The starting design is a helical minibinder of 85 residues that rests its first, third and fourth helices against a bacterial START domain-containing protein.

Target sequence: MLANRLRTSLFLLALTPLVSSPANARDWAKDGWEFVSEGNGIKVFLKNYPNSDIKGVAGETLVDASVGKILWILIDHPHKPEWINRFKEAHTIEEIPPSSNIQYSAFELPFPVSDRDFVFRNDFSVDKTIKGVVIDVKSVVDKRQPEKSGTVRGEIVRGKYILIPQGDKTLIQAEYLADPKGSVPAWLINFFQKEWPYKTLDAMRKQLAKPYVKEWDVYTKVLKPELEAAK

Starting binder sequence: MSKKEKKLFKKHYELMTKFFAGDEEEQKETIKEILKLFEENPIDEKNRYYRRYKKQVEILKEILEKGEIPSNDEVLEMFEEALYE

This is the structural model for those sequences.
């Protein structure tokens, strides 16, 4: 892979298109995000928040898939083990029409760190200024999924996906401020901050190429008409 | 889990912190400490961490046997892959 980059770098410089975010996309620097790295078309950012020891993590990439397919893989729990790192289990606690839900997700962590789980609400909407679909994510308390012995209930303070159609492709801008709670060693925190945005977006691109991925019916019926009306 | 197992896992945690902070020679010596800790302190197979702990120690043993210590990120990736086994 690296040797192929060297052999093709001279050739690719002549043919590589300029890649830039559309003007209506989120401007990471304007919003206080620090650029960290870019590789394989995936940009990674970090943000310090006042009164928080936890940093925000974010990534951006262009994928060869529709918005509806991206939304599908995010709610397709049976196939999540194929692409979500550290995956243990997930399910929807409640569907909230027209385009919201409450989900549970659990993750295994390297020994000796306890497993983490989250209960969170997803709100899917169309932003007419961005001309994209937005997913707002926040932890909630739901008595149908109480805390379990041996698993630490984390907190998603804020999560967001912004999905902007770009012809046959979609720009994904994703961010999370998530508190894993409990004791997590510094060496694992450092690993997660570098790993999560890159590996998550890279895995999404690979999952989206699978032939059974379809458009989410809530997207087609509810969000897509509103998105098209915003043109 | 027992008080003895909690103390063992706390010591293992301390050694892993030392491992990730060390240079290559310190990392090799720390793996030897971890292997000794594992051999001297058998754990109950019913402990929920039994398989993860054993697998992590096995990975560290293989690293030491190869004689070259991978980067910290590569070691952590090996630990994460072991979660699915």
């Amino acid at each position: 892979m690296l040797a192929n980059r060297l052999r093709t770098s001279l050739f690719l410089l002549a043919l590589t298109p300029l890649v830039s975010s559309p003007a209506n996309a989120r401007d990471w620097a304007k919003d206080g995000w620090e650029f960290v790295s870019e590789g394989n078309g995936i940009k990674v950012f970090l943000k310090n928040y006042p009164n928080s020891d936890i940093k925000g993590v974010a990534g951006e990439t262009l994928v060869d898939a529709s918005v509806g397919k991206i939304l599908w893989i995010l709610i397709d729990h049976p196939h999540k083990p194929e692409w979500i790192n550290r995956f243990k289990e997930a399910h929807t606690i409640e569907e909230i029409p027209p385009s919201s839900n409450i989900q549970y997700s659990a993750f295994e962590l390297p020994f000796p760190v306890s497993d983490r789980d989250f209960v969170f609400r997803n709100d899917f909407s169309v932003d007419k200024t961005i001309k994209g679909v937005v997913i707002d994510v926040k932890s909630v308390v739901d008595k149908r999924q109480p805390e379990k012995s041996g698993t630490v209930r984390g907190e998603i303070v804020r999560g967001k996906y912004i999905l902007i159609p770009q012809g046959d492709k979609t720009l994904i801008q994703a961010e999370y401020l998530a508190d894993p709670k409990g004791s997590v060693p510094a060496w694992l925190i450092n690993f997660f901050q570098k790993e999560w945005p890159y590996k998550t977006l890279d895995a999404m691109r690979k999952q989206l190429a699978k032939p059974y991925v379809k458009e989410w019916d809530v997207y087609t019926k509810v969000l897509k008409p509103e998105l098209e009306a915003a043109k | 889990m027992s008080k003895k197992e909690k103390k063992l896992f706390k010591k293992h945690y301390e050694l892993m912190t030392k491992f990730f902070a060390g240079d290559e020679e310190e990392q090799k010596e720390t793996i030897k400490e971890i292997l000794k800790l594992f051999e001297e302190n058998p754990i109950d197979e019913k402990n929920r961490y039994y398989r993860r702990y054993k697998k992590q120690v096995e990975i560290l043993k293989e690293i030491l046997e190869k004689g070259e210590i991978p980067s910290n990120d590569e070691v952590l990736e090996m630990f994460e892959e072991a979660l699915y086994e």

The target loop carrying Phe111 and Pro112 lies between helices 1 and 3 of the binder, while target Trp187 and Phe191 form a hydrophobic patch covered by helices 1 and 4. Salt bridges link binder Arg52 to target Glu108 and Asp115, and the acidic residues of helix 4 to target Arg86, Lys194 and Lys199. All structures and binding effects described here are computational estimates that await testing by experiment.

The first step, F38Y, improves predicted binding. Neither side chain makes a lasting contact with the target from this position in helix 2. Elsewhere, binder Leu83 gains contact with target Pro110, and binder Glu77 approaches the like-charged target Glu195, so the contacts offer no clear explanation. The variant becomes the parent, the best design so far, on which further mutations are made.

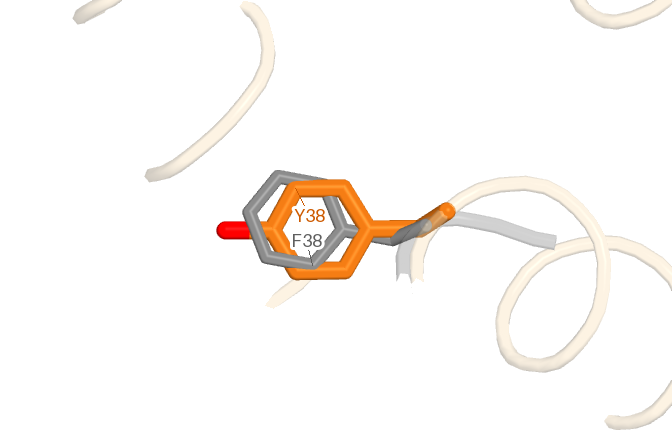
F38Y, with the old side chain gray and the new one orange; target residues, blue in close-ups, are too distant to appear here. Only one of the repeated predictions is pictured each time, with dashes for its possible hydrogen bonds; the text goes by what most predictions agree on, which may be fewer bonds.

With Q56W, in helix 3, predicted binding is much weaker. Binder Gln56 lies against target Phe111 and hydrogen-bonds to its backbone, whereas the tryptophan variant cannot be placed reliably on the target. The indole may be too bulky to fit beside the loop, and the parent is kept.

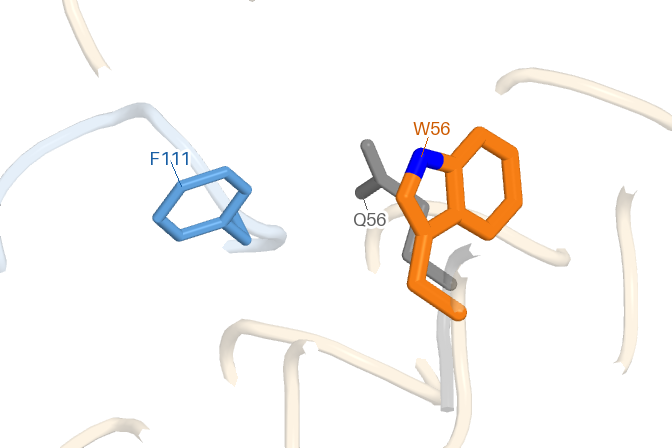
Q56W laid onto the parent's pose, beside target Phe111.

The next step combines H12S and T17N in helix 1, and predicted affinity increases greatly. Binder His12 touches target Phe111, while the smaller serine meets Pro112 instead. Asparagine at position 17 preserves the threonine's hydrogen bond to target Trp187, though not its packing. New contacts also form from binder Phe9, Met16 and Tyr38 to target Pro112, Trp187 and Phe111, respectively. Removing the histidine ring may let the loop settle more closely, but the effects of the two mutations cannot be separated. Both are carried forward.

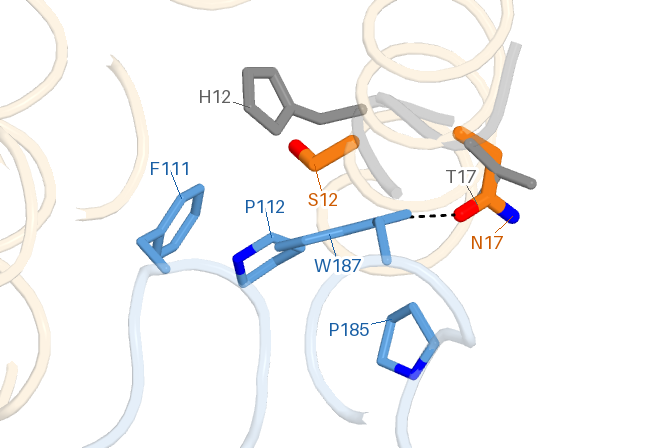
H12S and T17N with target Phe111, Pro112, Pro185 and Trp187.

Pairing Y13A with E80K sharply reduces predicted binding. In the parent, Tyr13 of helix 1 covers target Pro112, Val113 and Pro185 and hydrogen-bonds to the backbone of Ser183. Binder Glu80, in helix 4, bonds to target Asn85 and forms salt bridges with Arg86 and Lys199. The variant has no dependable modelled placement and is dropped. Either mutation could be responsible, since alanine removes the ring and lysine brings positive charge to an already positive site.

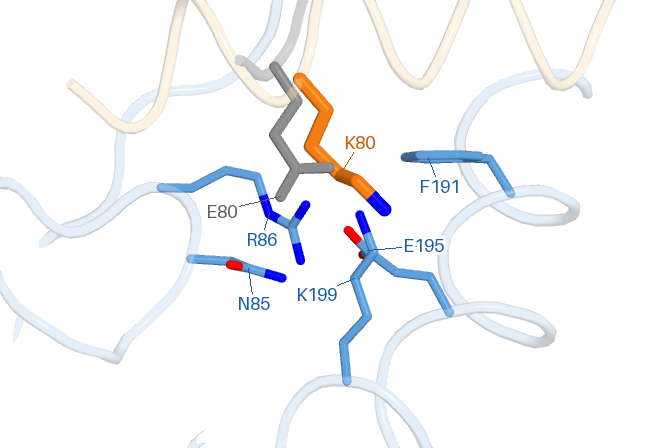
E80K laid onto the parent's pose, near target Asn85, Arg86, Glu195 and Lys199.

Predicted affinity decreases steeply with R52H, in helix 3. The arginine runs alongside target Glu108, hydrogen-bonds to the backbone of Leu109 and pairs with Asp115. Histidine, shorter and mostly uncharged, only grazes target Glu108 and Phe111, and binder Met16 and Asn17 also lose their contacts with target Trp187. This acidic stretch of the target probably calls for arginine's reach and charge, and Arg52 stays.

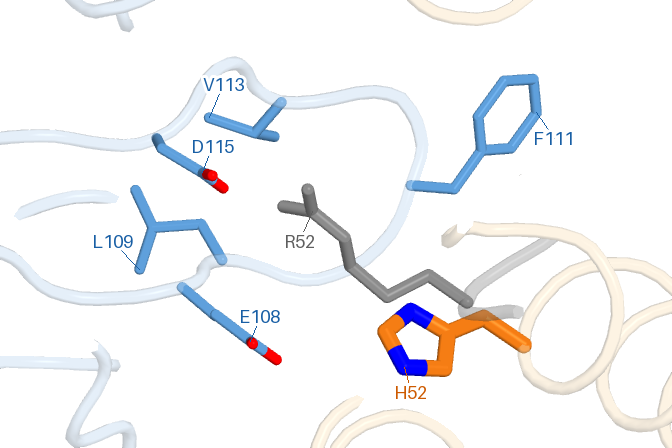
R52H with target Glu108, Leu109, Phe111 and Asp115.

When I43T and L76M are introduced together, predicted binding is far weaker. Binder Ile43, in the loop before helix 3, contacts target Phe111, which the smaller, more polar threonine no longer does. In helix 4, methionine keeps the leucine's contacts with target Trp187 and Phe191 and adds Leu188. Meanwhile, binder Arg48 loses its hydrogen bonds to target Ser149 and Thr151, and binder Met16 leaves target Trp187. These losses may outweigh the added packing, though neither mutation can be blamed individually. Neither is retained.

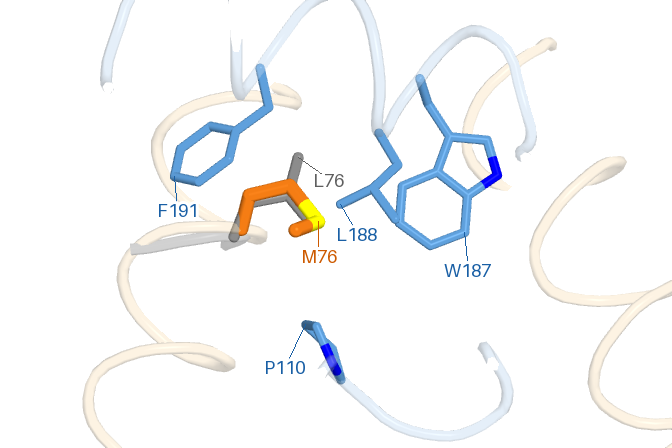
L76M among target Pro110, Trp187, Leu188 and Phe191.

Y53I, in helix 3, reduces predicted binding. Isoleucine touches target Phe111 as tyrosine does, but the neighboring contacts shift. Binder Phe9 and Ile43 lose contact with target Pro112 and Phe111, respectively, and binder Arg48 loses its bond to target Thr151, although binder Met16 and Arg52 gain contacts. A side chain that branches close to the backbone may fit poorly here, and the parent stands.

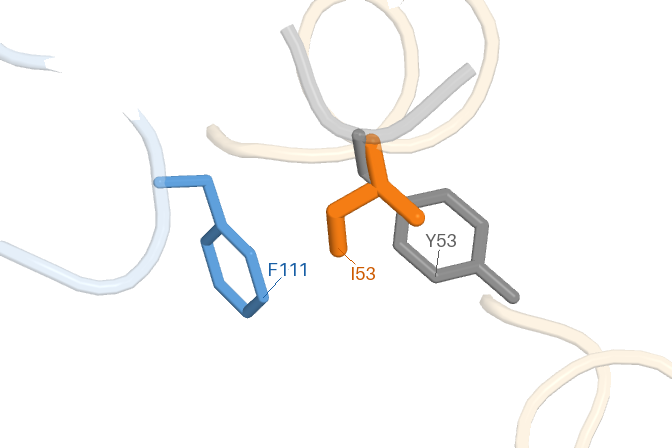
Y53I beside target Phe111.

At the same position, Y53Q leaves predicted binding essentially unchanged. Glutamine also rests against target Phe111, which suggests that an aromatic ring is not required. Gains at binder Arg52 and Asp73 accompany losses at binder Tyr49 and Gln56, and may offset them. The parent keeps its tyrosine.

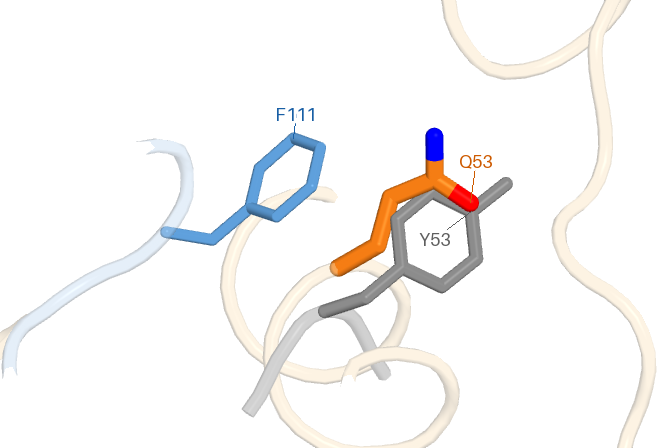
Y53Q beside target Phe111.

Predicted binding is stronger with Y84N, at the end of helix 4. The tyrosine hydrogen-bonds to the backbone of target Ile84 and Arg86 and touches Asn85. Asparagine keeps the bond to Arg86 and trades the one to Ile84 for one to Asn85, so a compact amide appears well suited to this polar loop. Binder Arg52 also regains a salt bridge with target Glu108, and binder Leu83 a contact with target Pro110. The mutation joins the parent.

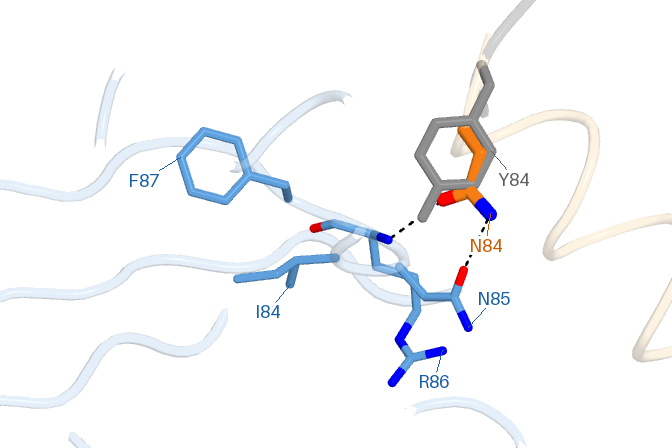
Y84N with target Ile84, Asn85, Arg86 and Phe87.

On this new parent, R52N decreases predicted affinity. Asparagine hydrogen-bonds to the backbone of target Leu109 and Phe111 and lies against Pro110 and Phe111, but the salt bridges to Glu108 and Asp115 are gone. Backbone bonds apparently do not make up for the missing charge, so arginine is retained.

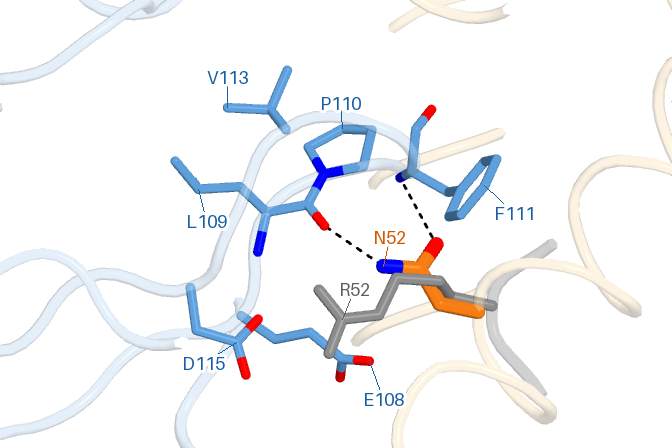
R52N with target Glu108, Leu109, Pro110, Phe111 and Asp115.

The loop mutation I43L strengthens predicted binding. Isoleucine sits against target Phe111, whereas leucine only brushes it, so the direct contact does not explain the gain. Binder Tyr49 acquires a hydrogen bond to the backbone of target Asp115, perhaps because the differently branched, still hydrophobic side chain lets the start of helix 3 adjust. Leu43 is carried forward.

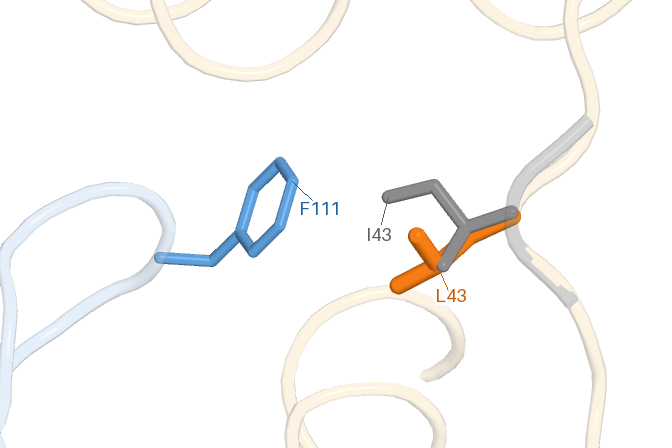
I43L near target Phe111.

With Y53F, predicted affinity stays about the same. The ring still meets target Phe111, and binder Leu8 and Leu43 now lie against that residue too, without evident benefit. The tyrosine hydroxyl seems to contribute little, and the parent is not replaced.

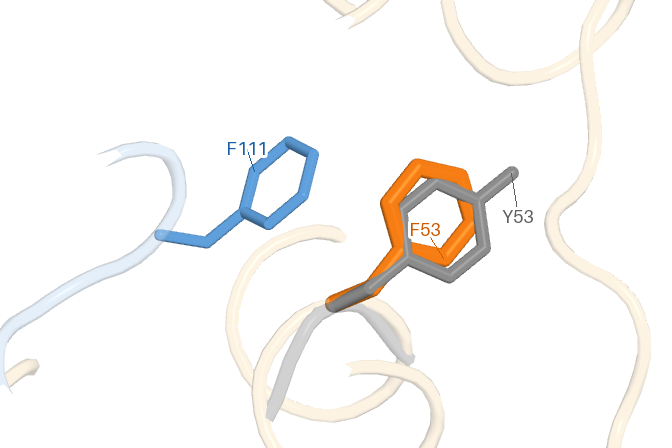
Y53F beside target Phe111.

Combining Y13L and Q56F weakens predicted binding. Leucine keeps the tyrosine's contact with target Pro112 but no longer reaches Val113, Pro185 or the backbone of Ser183. Phenylalanine still touches target Phe111 but lacks the glutamine's backbone hydrogen bond and its contact with Pro110. Each mutation gives up both packing and a polar interaction, so either could account for the decline. Both are discarded.

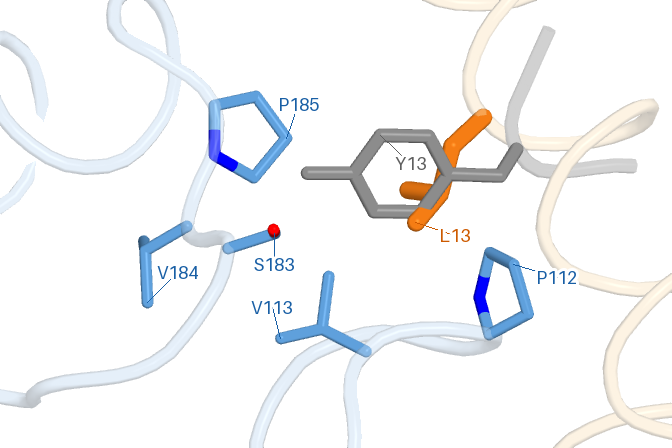
Y13L with target Pro112, Val113, Ser183 and Pro185.

For N17V together with E80V, predicted binding is reduced. Binder Val17 cannot make the asparagine's hydrogen bond and scarcely reaches target Trp187. Binder Val80 finds contacts with target Arg86, Phe191 and Phe192, but forfeits the bond to Asn85 and the salt bridges to Arg86 and Lys199. The new nonpolar contacts seem a poor exchange for the polar ones, although each mutation's share is unknown. The parent remains as it is.

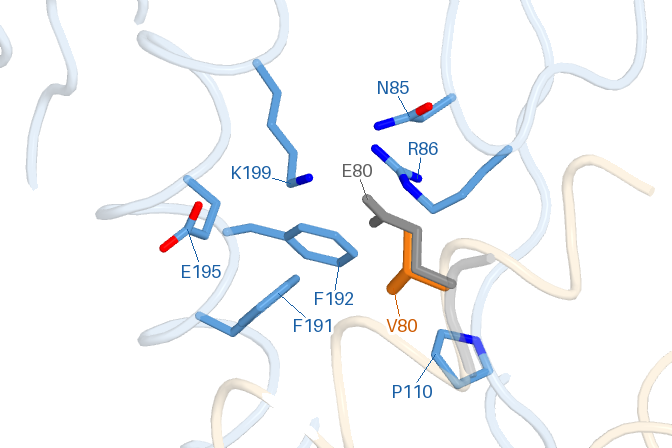
E80V with target Asn85, Arg86, Phe191, Phe192 and Lys199.

Q56Y causes a large decrease in predicted affinity and is not kept. Tyrosine retains both the contact with target Phe111 and the hydrogen bond to its backbone, but loses Pro110. Binder Arg48 also parts from target Thr151, and binder Tyr49 from target Ser114 and Asp115. The hydrogen bond alone thus seems insufficient. As with tryptophan, and possibly phenylalanine, a bulky ring may disturb the seating of helix 3.

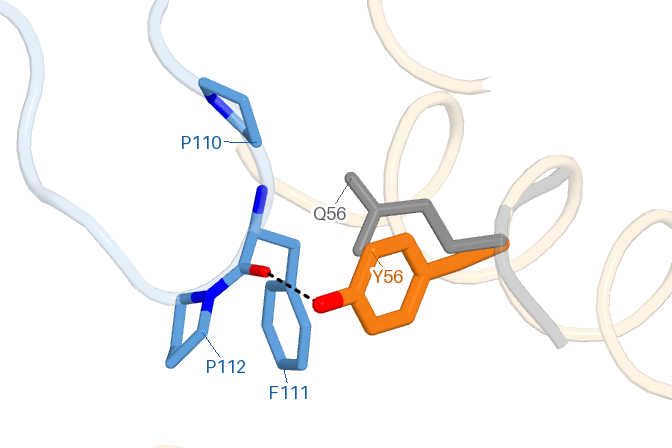
Q56Y with target Pro110, Phe111 and Pro112.

The best design overall carries H12S, T17N, F38Y, I43L and Y84N. Its interface is modelled with confidence, and its predicted binding is much stronger than that of the starting design.

Final binder sequence: MSKKEKKLFKKSYELMNKFFAGDEEEQKETIKEILKLYEENPLDEKNRYYRRYKKQVEILKEILEKGEIPSNDEVLEMFEEALNE

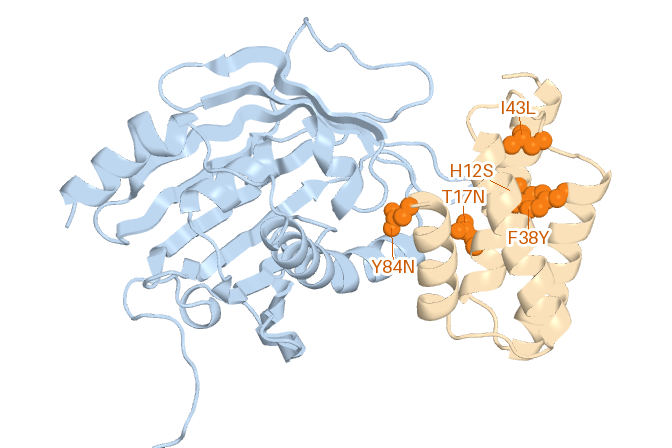
The final complex, with the target pale blue, the binder pale orange and the side chains that differ from the start as orange spheres.

Against this target, the predictions favor a binder that surrounds the loop bearing Phe111 and Pro112 without crowding it. On the binder, that means glutamine rather than an aromatic residue at position 56 and, on the evidence of paired mutations only, tyrosine at 13 and serine at 12 together with asparagine at 17. Position 53 accepts tyrosine, phenylalanine or glutamine but fares worse with isoleucine. Tyrosine at 38 and leucine at 43 are preferred for less obvious reasons. In the best model, binder Met16, Phe20 and Leu76 supply hydrophobic cover for the patch at target Trp187 and Phe191.

Around this center, the predictions favor matched charges and hydrogen bonds: arginine at binder position 52 for target Glu108 and Asp115, a small amide at 84 for target Asn85 and Arg86, and probably glutamate at 80 for target Arg86 and Lys199. The changes to avoid are those that add bulk at position 56 or sacrifice these polar partners, even when the replacement makes new contacts of its own.